# Nanobody variants against MraZ

The target was the transcriptional regulator MraZ from Succinivibrionaceae, or possibly one domain of it. The site centred on a helix bearing two glutamates near one end, a patch of alanines and larger hydrophobic residues, and two serines at the other end, with nearby loops around it.

Target sequence: MRSSLLLCGTSEIALDDKGRLAVPARYREILKDECCGECVITRSLFDPCLWLYPKTEWEIAAAALSSLPSLTDELCRSLQRLLLGSAVYVKMDGQSRILLPQELRSAGSISKKAVLIGMQNKFELWSEEILQQQRSRDIQMIADERATLLSHPELKNLKL

Starting nanobody: EVQVVESGGGLVQPGGSLRLSCAASGFSFEDGIIVVGWYRQAPGNQHERVAIIGNEGLTHYPDSVKGRFTISRDNAKNTGYLQMNSLKSEDTAVYYCAADHFLKGNLRYWGQGTQVTVSS

Folding the sequences together gives this model.
């Protein structure tokens, strides 16, 4: 039986005074099965959010990043510094909570509330306010780019 | 059509060796950052990743196969390989190849699987 990881859905979560967040119940068995509850949190390359990987998926990303010529290419070095350099290994505790380190909380503008979004092989973790702004832009982009969407090489054959 | 196809499975005695191949079509290992992986699933078990390899040859193996299995890739032939040595009955499973396109979102292509059976 072949299986693929498919994380989806949105969950509003609160952080406790120590910066721990409770993993939503629907993801707990998936994370235990996939990676023994071990995860990696880092900065997104593209958006003002954090990425939270199951460790097994992080290892794939790390293998990809290790191939970049970071000594001689400034962009490759910046990508490695941002993604690898920000990475922190974390593990769900006995109450299915993950500690979000202070540096990453600051980077993601996260204090007491956050929004966790499943994105197939990883999660995005957002400030509630920043996500609201991003969703408005997403909706507008799709509305404004309808013709481009239908001709987009990766989207033109999409059936919904 | 983008796909990967496994081959090289079969029946082998304990202590024997097999080499699995993973041929990609519809994309090139040289056209981007591709991570090739091998996974296995035995009846009644969860899937287990047994090897991954990046473009520059960085590899990762779990302890269950480390030292016995070797992943490699030939980018010019668009093919990944899994050399399995010192096979044990516990290695009996369907083996799947996967190719991950880094930076194309969560796009992973799976093969159909190839059976490896280790028994006397």
């Amino acid at each position: 039986m072949r299986s693929s990881l498919l994380l989806c859905g949105t969950s509003e979560i609160a952080l406790d005074d120590k910066g721990r967040l409770a993993v939503p119940a629907r993801y707990r068995e998936i994370l235990k099965d996939e990676c023994c509850g071990e995860c990696v949190i880092t900065r997104s390359l593209f958006d003002p959010c954090l990425w939270l990987y199951p460790k097994t998926e992080w290892e794939i990303a790390a293998a990809a990043l290790s191939s970049l010529p970071s000594l001689t290419d400034e962009l490759c070095r910046s990508l490695q510094r941002l993604l690898l350099g920000s990475a922190v290994y974390v593990k769900m505790d006995g109450q299915s909570r993950i500690l979000l380190p202070q540096e990453l909380r600051s980077a993601g503008s996260i204090s007491k509330k956050a929004v966790l979004i499943g994105m197939q092989n990883k999660f995005e973790l957002w400030s509630e306010e920043i996500l609201q702004q991003q969703r408005s832009r997403d909706i507008q982009m799709i509305a404004d780019e309808r013709a481009t969407l239908l001709s987009h090489p990766e989207l033109k054959n999409l059936k919904l | 059509e983008v796909q990967v196809v496994e081959s090289g499975g079969g029946l082998v005695q304990p202590g024997g060796s097999l080499r699995l191949s993973c041929a990609a079509s519809g994309f090139s290992f040289e056209d981007g950052i591709i991570v090739v992986g091998w996974y296995r699933q035995a009846p009644g078990n969860q899937h287990e990743r047994v090897a991954i390899i990046g473009n520059e040859g960085l590899t990762h193996y779990p302890d269950s196969v480390k030292g016995r299995f070797t992943i490699s890739r030939d980018n010019a032939k668009n093919t990944g390989y899994l050399q399995m040595n010192s096979l044990k009955s516990e290695d009996t499973a369907v083996y799947y190849c996967a190719a991950d396109h880094f930076l194309k979102g969560n796009l992973r292509y799976w093969g159909q699987g190839t059976q490896v059976t280790v028994s006397s």

All structures and binding changes came from a computer model's assessment of each interface, and none was measured. Residues were numbered sequentially along each chain, not by an antibody scheme. Each mutant was built on and compared with the current lead, initially the starting nanobody.

With isoleucine in place of His60 in the binder's CDR2, computed binding went up. The histidine had rested against target Glu59 and formed a hydrogen bond with it. Isoleucine kept only the packing, which suggested that the hydrogen bond was dispensable. This mutant became the current lead.

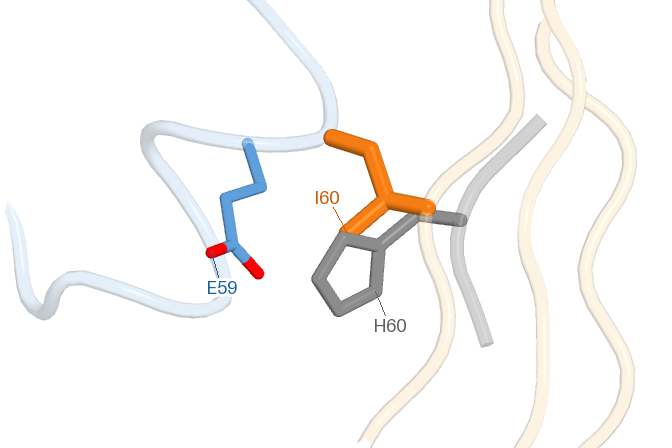
Isoleucine (orange) in place of binder His60 (gray), with target Glu59 (blue). Here and below, any dashes link polar atoms that lie close in one sampled model; only those that persist from model to model count as bonds in the text.

Phenylalanine in place of Leu103 in CDR3 left the prediction about level. The leucine had only grazed target Phe46, and the ring made similarly faint contact with target Leu45 and Phe46, probably burying little extra surface. Leucine was retained.

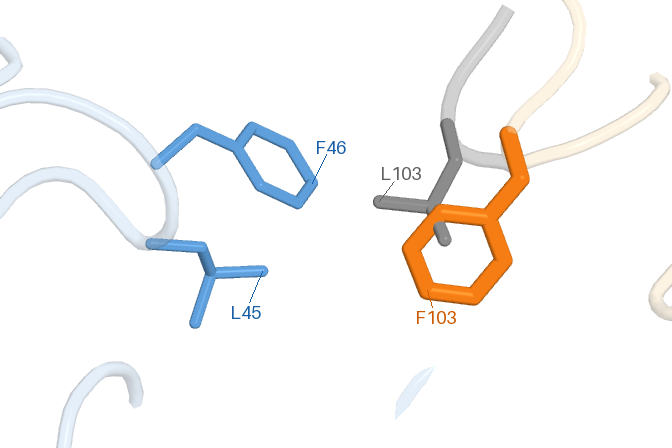
Phenylalanine in place of binder Leu103, with target Leu45 and Phe46.

A mutant with tryptophan in place of Val35 in CDR1 and methionine in place of Gly54 in CDR2 came out far behind in the prediction and was dropped. The valine had sat against target Ile60, Ala63 and Ala64, while the glycine lay just within reach of Ala63 and Ser67. The mutant could not be placed reliably. Alanines let a partner approach a helix closely, so either larger side chain may have crowded the fit.

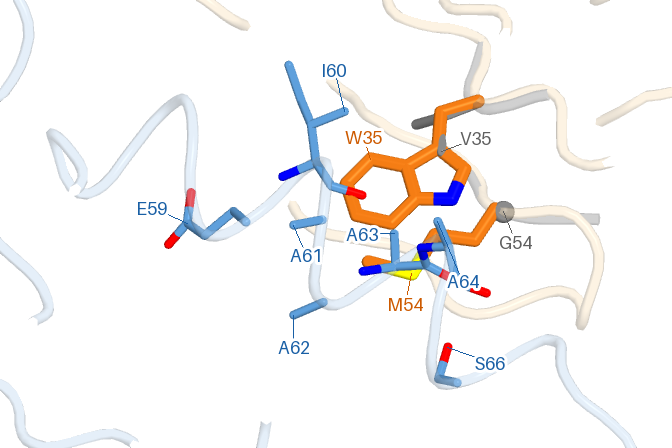
Tryptophan and methionine in place of binder Val35 and Gly54, laid onto the earlier pose, with target Glu59 through Ala64 and Ser66.

Phenylalanine in place of Ile33 in CDR1, together with tyrosine in place of Gly54, sent computed binding sharply down. The isoleucine had contacted target Ala64 and Leu68, along the same helix face that the glycine approached. No dependable complex emerged. Excess bulk was again plausible, though neither ring could be singled out, and neither was kept.

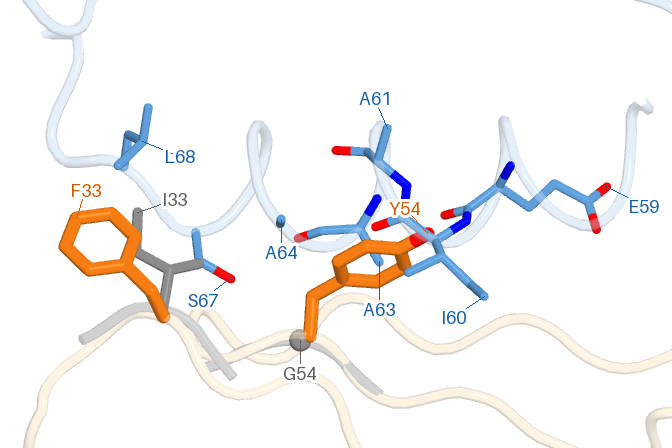
Phenylalanine and tyrosine in place of binder Ile33 and Gly54, laid onto the earlier pose, with target residues including Ala63, Ala64, Ser67 and Leu68.

Lysine in place of Asn106 in CDR3 made little difference to computed binding. The asparagine's contact with target Asn121 gave way to a salt bridge with target Glu57. Elsewhere, binder Phe102 gained contact with target Ile60, and binder His47 lost contact with target Met1. Gains and losses may have cancelled, and the current lead stood.

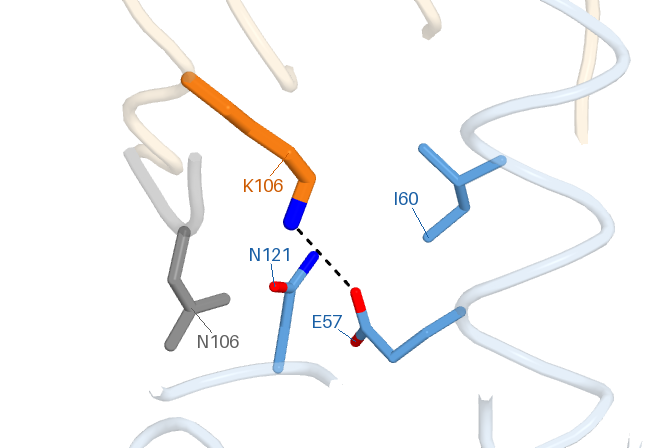
Lysine in place of binder Asn106, the old binder laid onto the new pose, with target Glu57, Ile60 and Asn121.

With alanine in place of Leu58 in CDR2, computed binding held roughly steady. The leucine had leaned on target Ala63, whereas alanine only brushed Ala63 and Ser66. Binder Tyr96 also shifted from target Met1 to Arg2. The leucine's packing apparently contributed little, and the mutation was not carried forward.

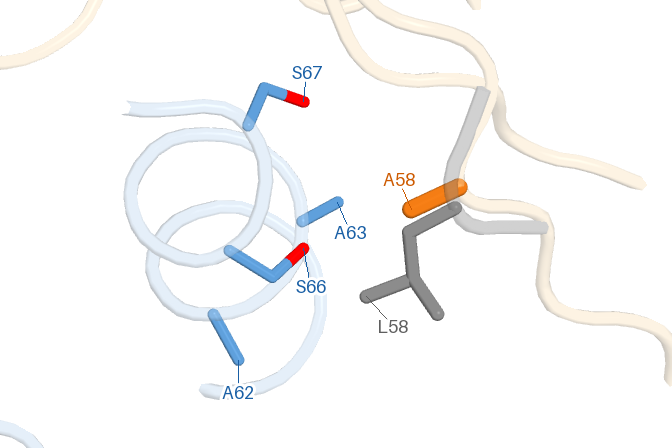
Alanine in place of binder Leu58, with target Ala62, Ala63, Ser66 and Ser67.

Aspartate in place of Asn106 and glutamate in place of Arg108, both in CDR3, put the mutant far behind in the prediction. The asparagine had touched target Asn121, and the arginine had formed a salt bridge with target Glu57. The new binding mode was uncertain, but removing a positive charge and adding two acids near that glutamate could have turned attraction into repulsion. Both were discarded.

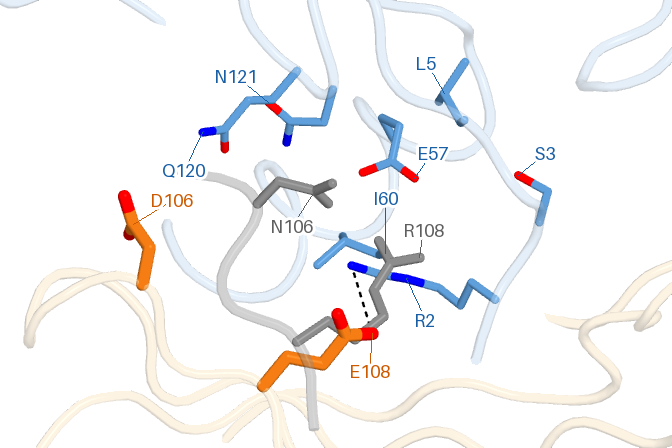
Aspartate and glutamate in place of binder Asn106 and Arg108, with target residues including Arg2, Glu57, Gln120 and Asn121.

Methionine in place of Leu103 came out about even in the prediction and was not adopted. The leucine's light touch on target Phe46 disappeared, and methionine found no consistent partner. Like the phenylalanine result, this pointed to a peripheral position.

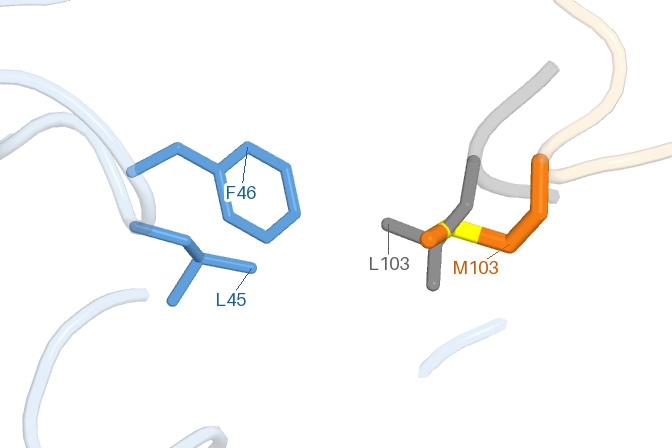
Methionine in place of binder Leu103, with target Leu45 and Phe46.

With tyrosine in place of Arg108, computed binding went down steeply. A neutral ring could not reproduce the salt bridge to target Glu57, and the model found no convincing arrangement for the complex. This single mutation showed that the arginine mattered to the prediction, probably through its charge, and the current lead kept it.

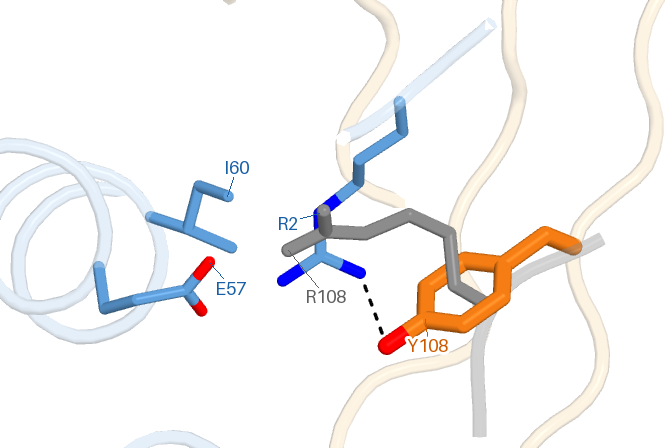
Tyrosine in place of binder Arg108, with target Arg2, Glu57 and Ile60.

A mutant with tyrosine in place of Gly32 in CDR1 and glycine in place of Asn106 came out ahead in the prediction and became the current lead. Position 32 made no lasting target contact before or after. Position 106 went from packing against target Asn121 to skimming Gln120 and Asn121, while binder Trp110 gained a hydrogen bond to target Ser4. The mutated residues' own contacts did not explain the gain, and neither could be credited alone.

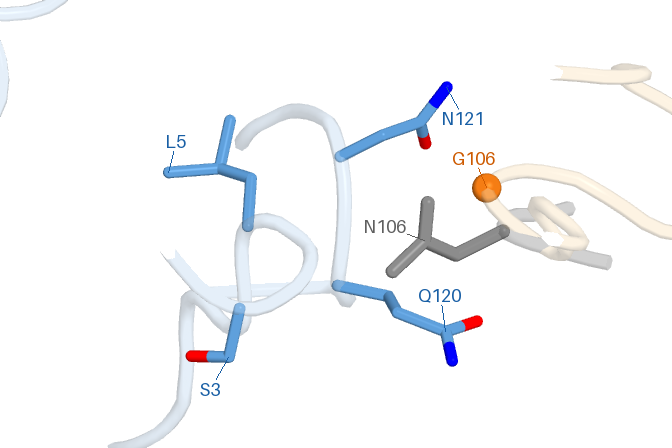
Glycine in place of binder Asn106, with target Ser3, Leu5, Gln120 and Asn121.

Valine in place of Gly54 caused a large drop in computed binding and was rejected. The glycine had lain close to target Ala63 and Ser67, and the mutant gave no trustworthy placement. The gap there seemed too narrow for a branched side chain, consistent with the earlier mutants carrying methionine or tyrosine at this position.

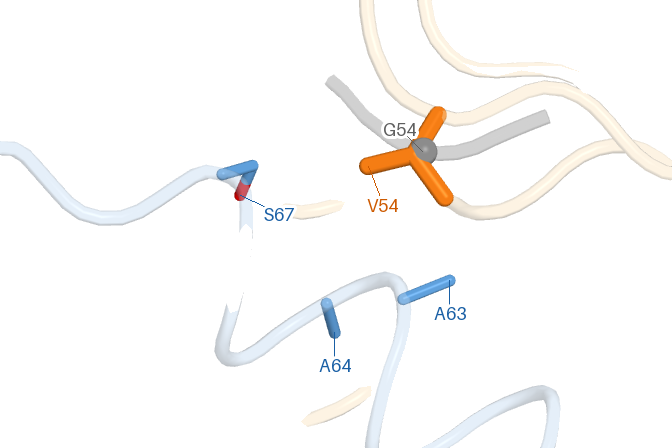
Valine in place of binder Gly54, with target Ala63, Ala64 and Ser67.

With leucine in place of Ile33, computed binding went up, and the mutation was carried forward. Isoleucine had packed against target Ala64, while leucine touched Ala64 and Leu68 only lightly. Binder Phe102, however, gained contact with target Leu83. Moving the branch away from the backbone may have let the loops settle better, without the bulk of the phenylalanine tried earlier.

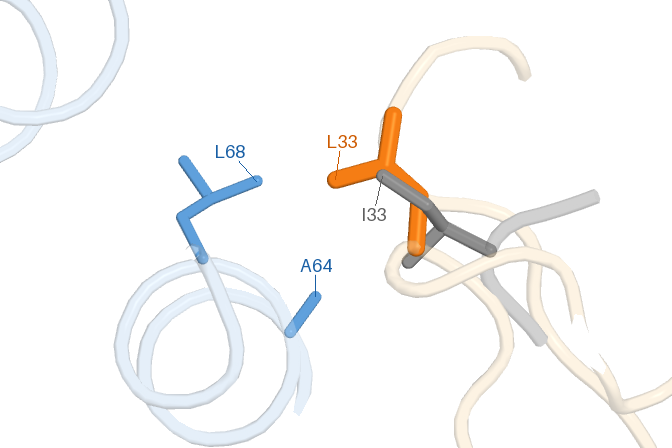
Leucine in place of binder Ile33, with target Ala64 and Leu68.

Tryptophan in place of Ile52 in CDR2, combined with leucine in place of Phe102 in CDR3, finished far behind in the prediction. The isoleucine had lain against target Glu59 and Ile60, and the phenylalanine had nestled among target Leu45, Ala61, Ala64, Leu65 and Leu83. The mutant's structure was too uncertain to interpret. Crowding at the first position, underfilling at the second, or both could have been responsible, and neither mutation was kept.

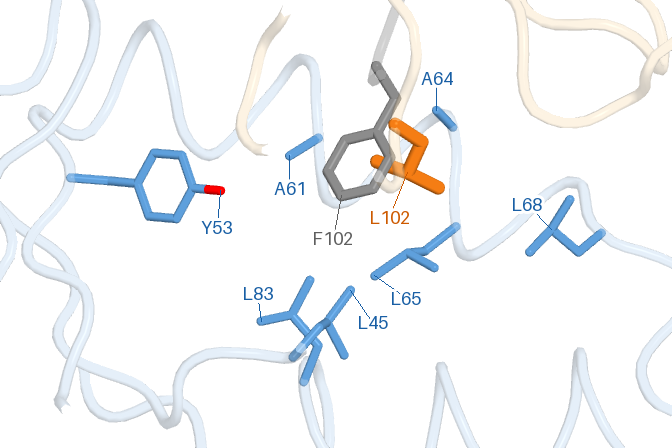
Leucine in place of binder Phe102, with target residues including Leu45, Ala61, Ala64, Leu65 and Leu83.

With tyrosine in place of Glu56 in CDR2 and leucine in place of Gly106, computed binding went down heavily, leaving the current lead unchanged. Tyrosine preserved the glutamate's backbone hydrogen bond to target Ser67 but lost its packing there. Leucine made fuller contact than glycine with target Gln120 and Asn121, and binder Asp100 no longer sat near the like charge of target Glu57. These mixed changes did not account for so large a loss.

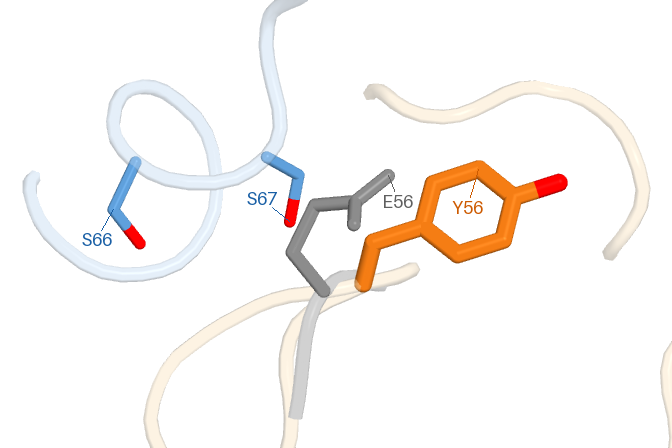
Tyrosine in place of binder Glu56, with target Ser66 and Ser67.

Alanine in place of Gly54 and asparagine in place of Glu56 together came out ahead in the prediction, and both were kept. Alanine packed against target Ala63, which glycine had only grazed. Asparagine retained the packing and backbone hydrogen bond with target Ser67, and added hydrogen bonds to Ser67 and the backbone of Ser66. Binder Tyr32, Leu33 and Asn55 gained packing against target Leu68, Ala64 and Ser67 respectively, while binder Leu58 lost it against Ala63. A methyl group plausibly fitted the narrow gap and an amide suited the serines, but their contributions were not separated.

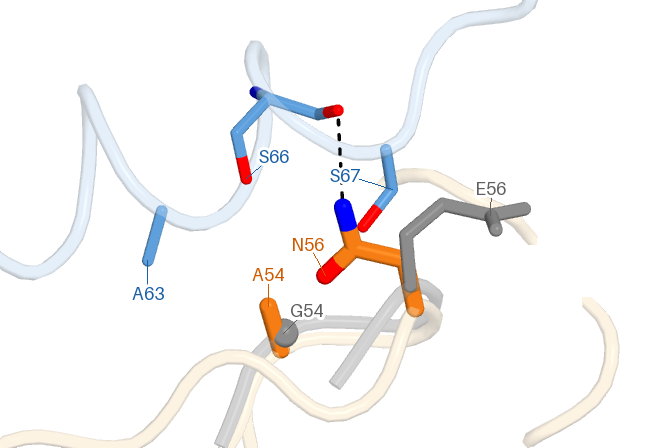
Alanine and asparagine in place of binder Gly54 and Glu56, with target Ala63, Ser66 and Ser67.

That mutant was the best overall, far ahead of the starting nanobody in the prediction and with a confidently modelled interface. It differed from the start by carrying Tyr32, Leu33, Ala54, Asn56, Ile60 and Gly106.

Final nanobody: EVQVVESGGGLVQPGGSLRLSCAASGFSFEDYLIVVGWYRQAPGNQHERVAIIANNGLTIYPDSVKGRFTISRDNAKNTGYLQMNSLKSEDTAVYYCAADHFLKGGLRYWGQGTQVTVSS

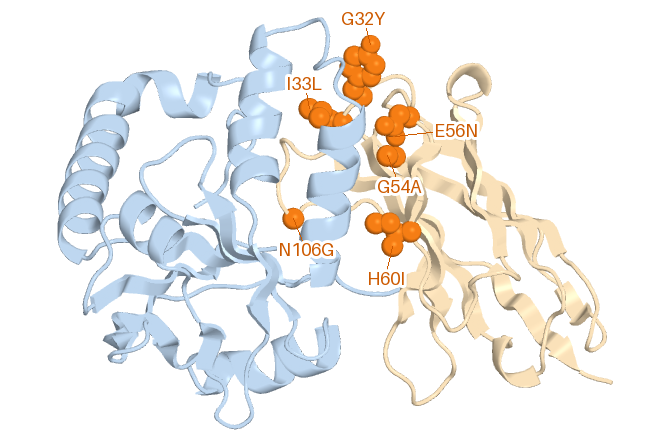
The final complex, with the target pale blue, the binder pale orange and side chains that differ from the start as orange spheres.

Overall, the predictions favored a close hydrophobic fit along the target helix, with polar partners at either end. Binder Leu33, Val35, Ile52 and Ala54 covered the helix with small or medium aliphatic side chains, Phe102 occupied the leucine-rich patch, and Tyr32 reached the adjoining loop. At the acidic end, binder Arg108 paired with target Glu57, while binder Arg49, which was never varied, paired with Glu59. Isoleucine was preferred to histidine at neighbouring binder position 60. At the serine end, binder Asn56 supplied hydrogen bonds. Binder positions 58 and 103 were indifferent to the mutations tried, and 106 needed no side chain. The predictions argued most directly against losing the arginine at 108 or going beyond alanine in size at 54. On the evidence of paired mutations only, they also cautioned against aromatic rings at 33, 35, 52 or 56, leucine at 102, and aspartate or leucine at 106.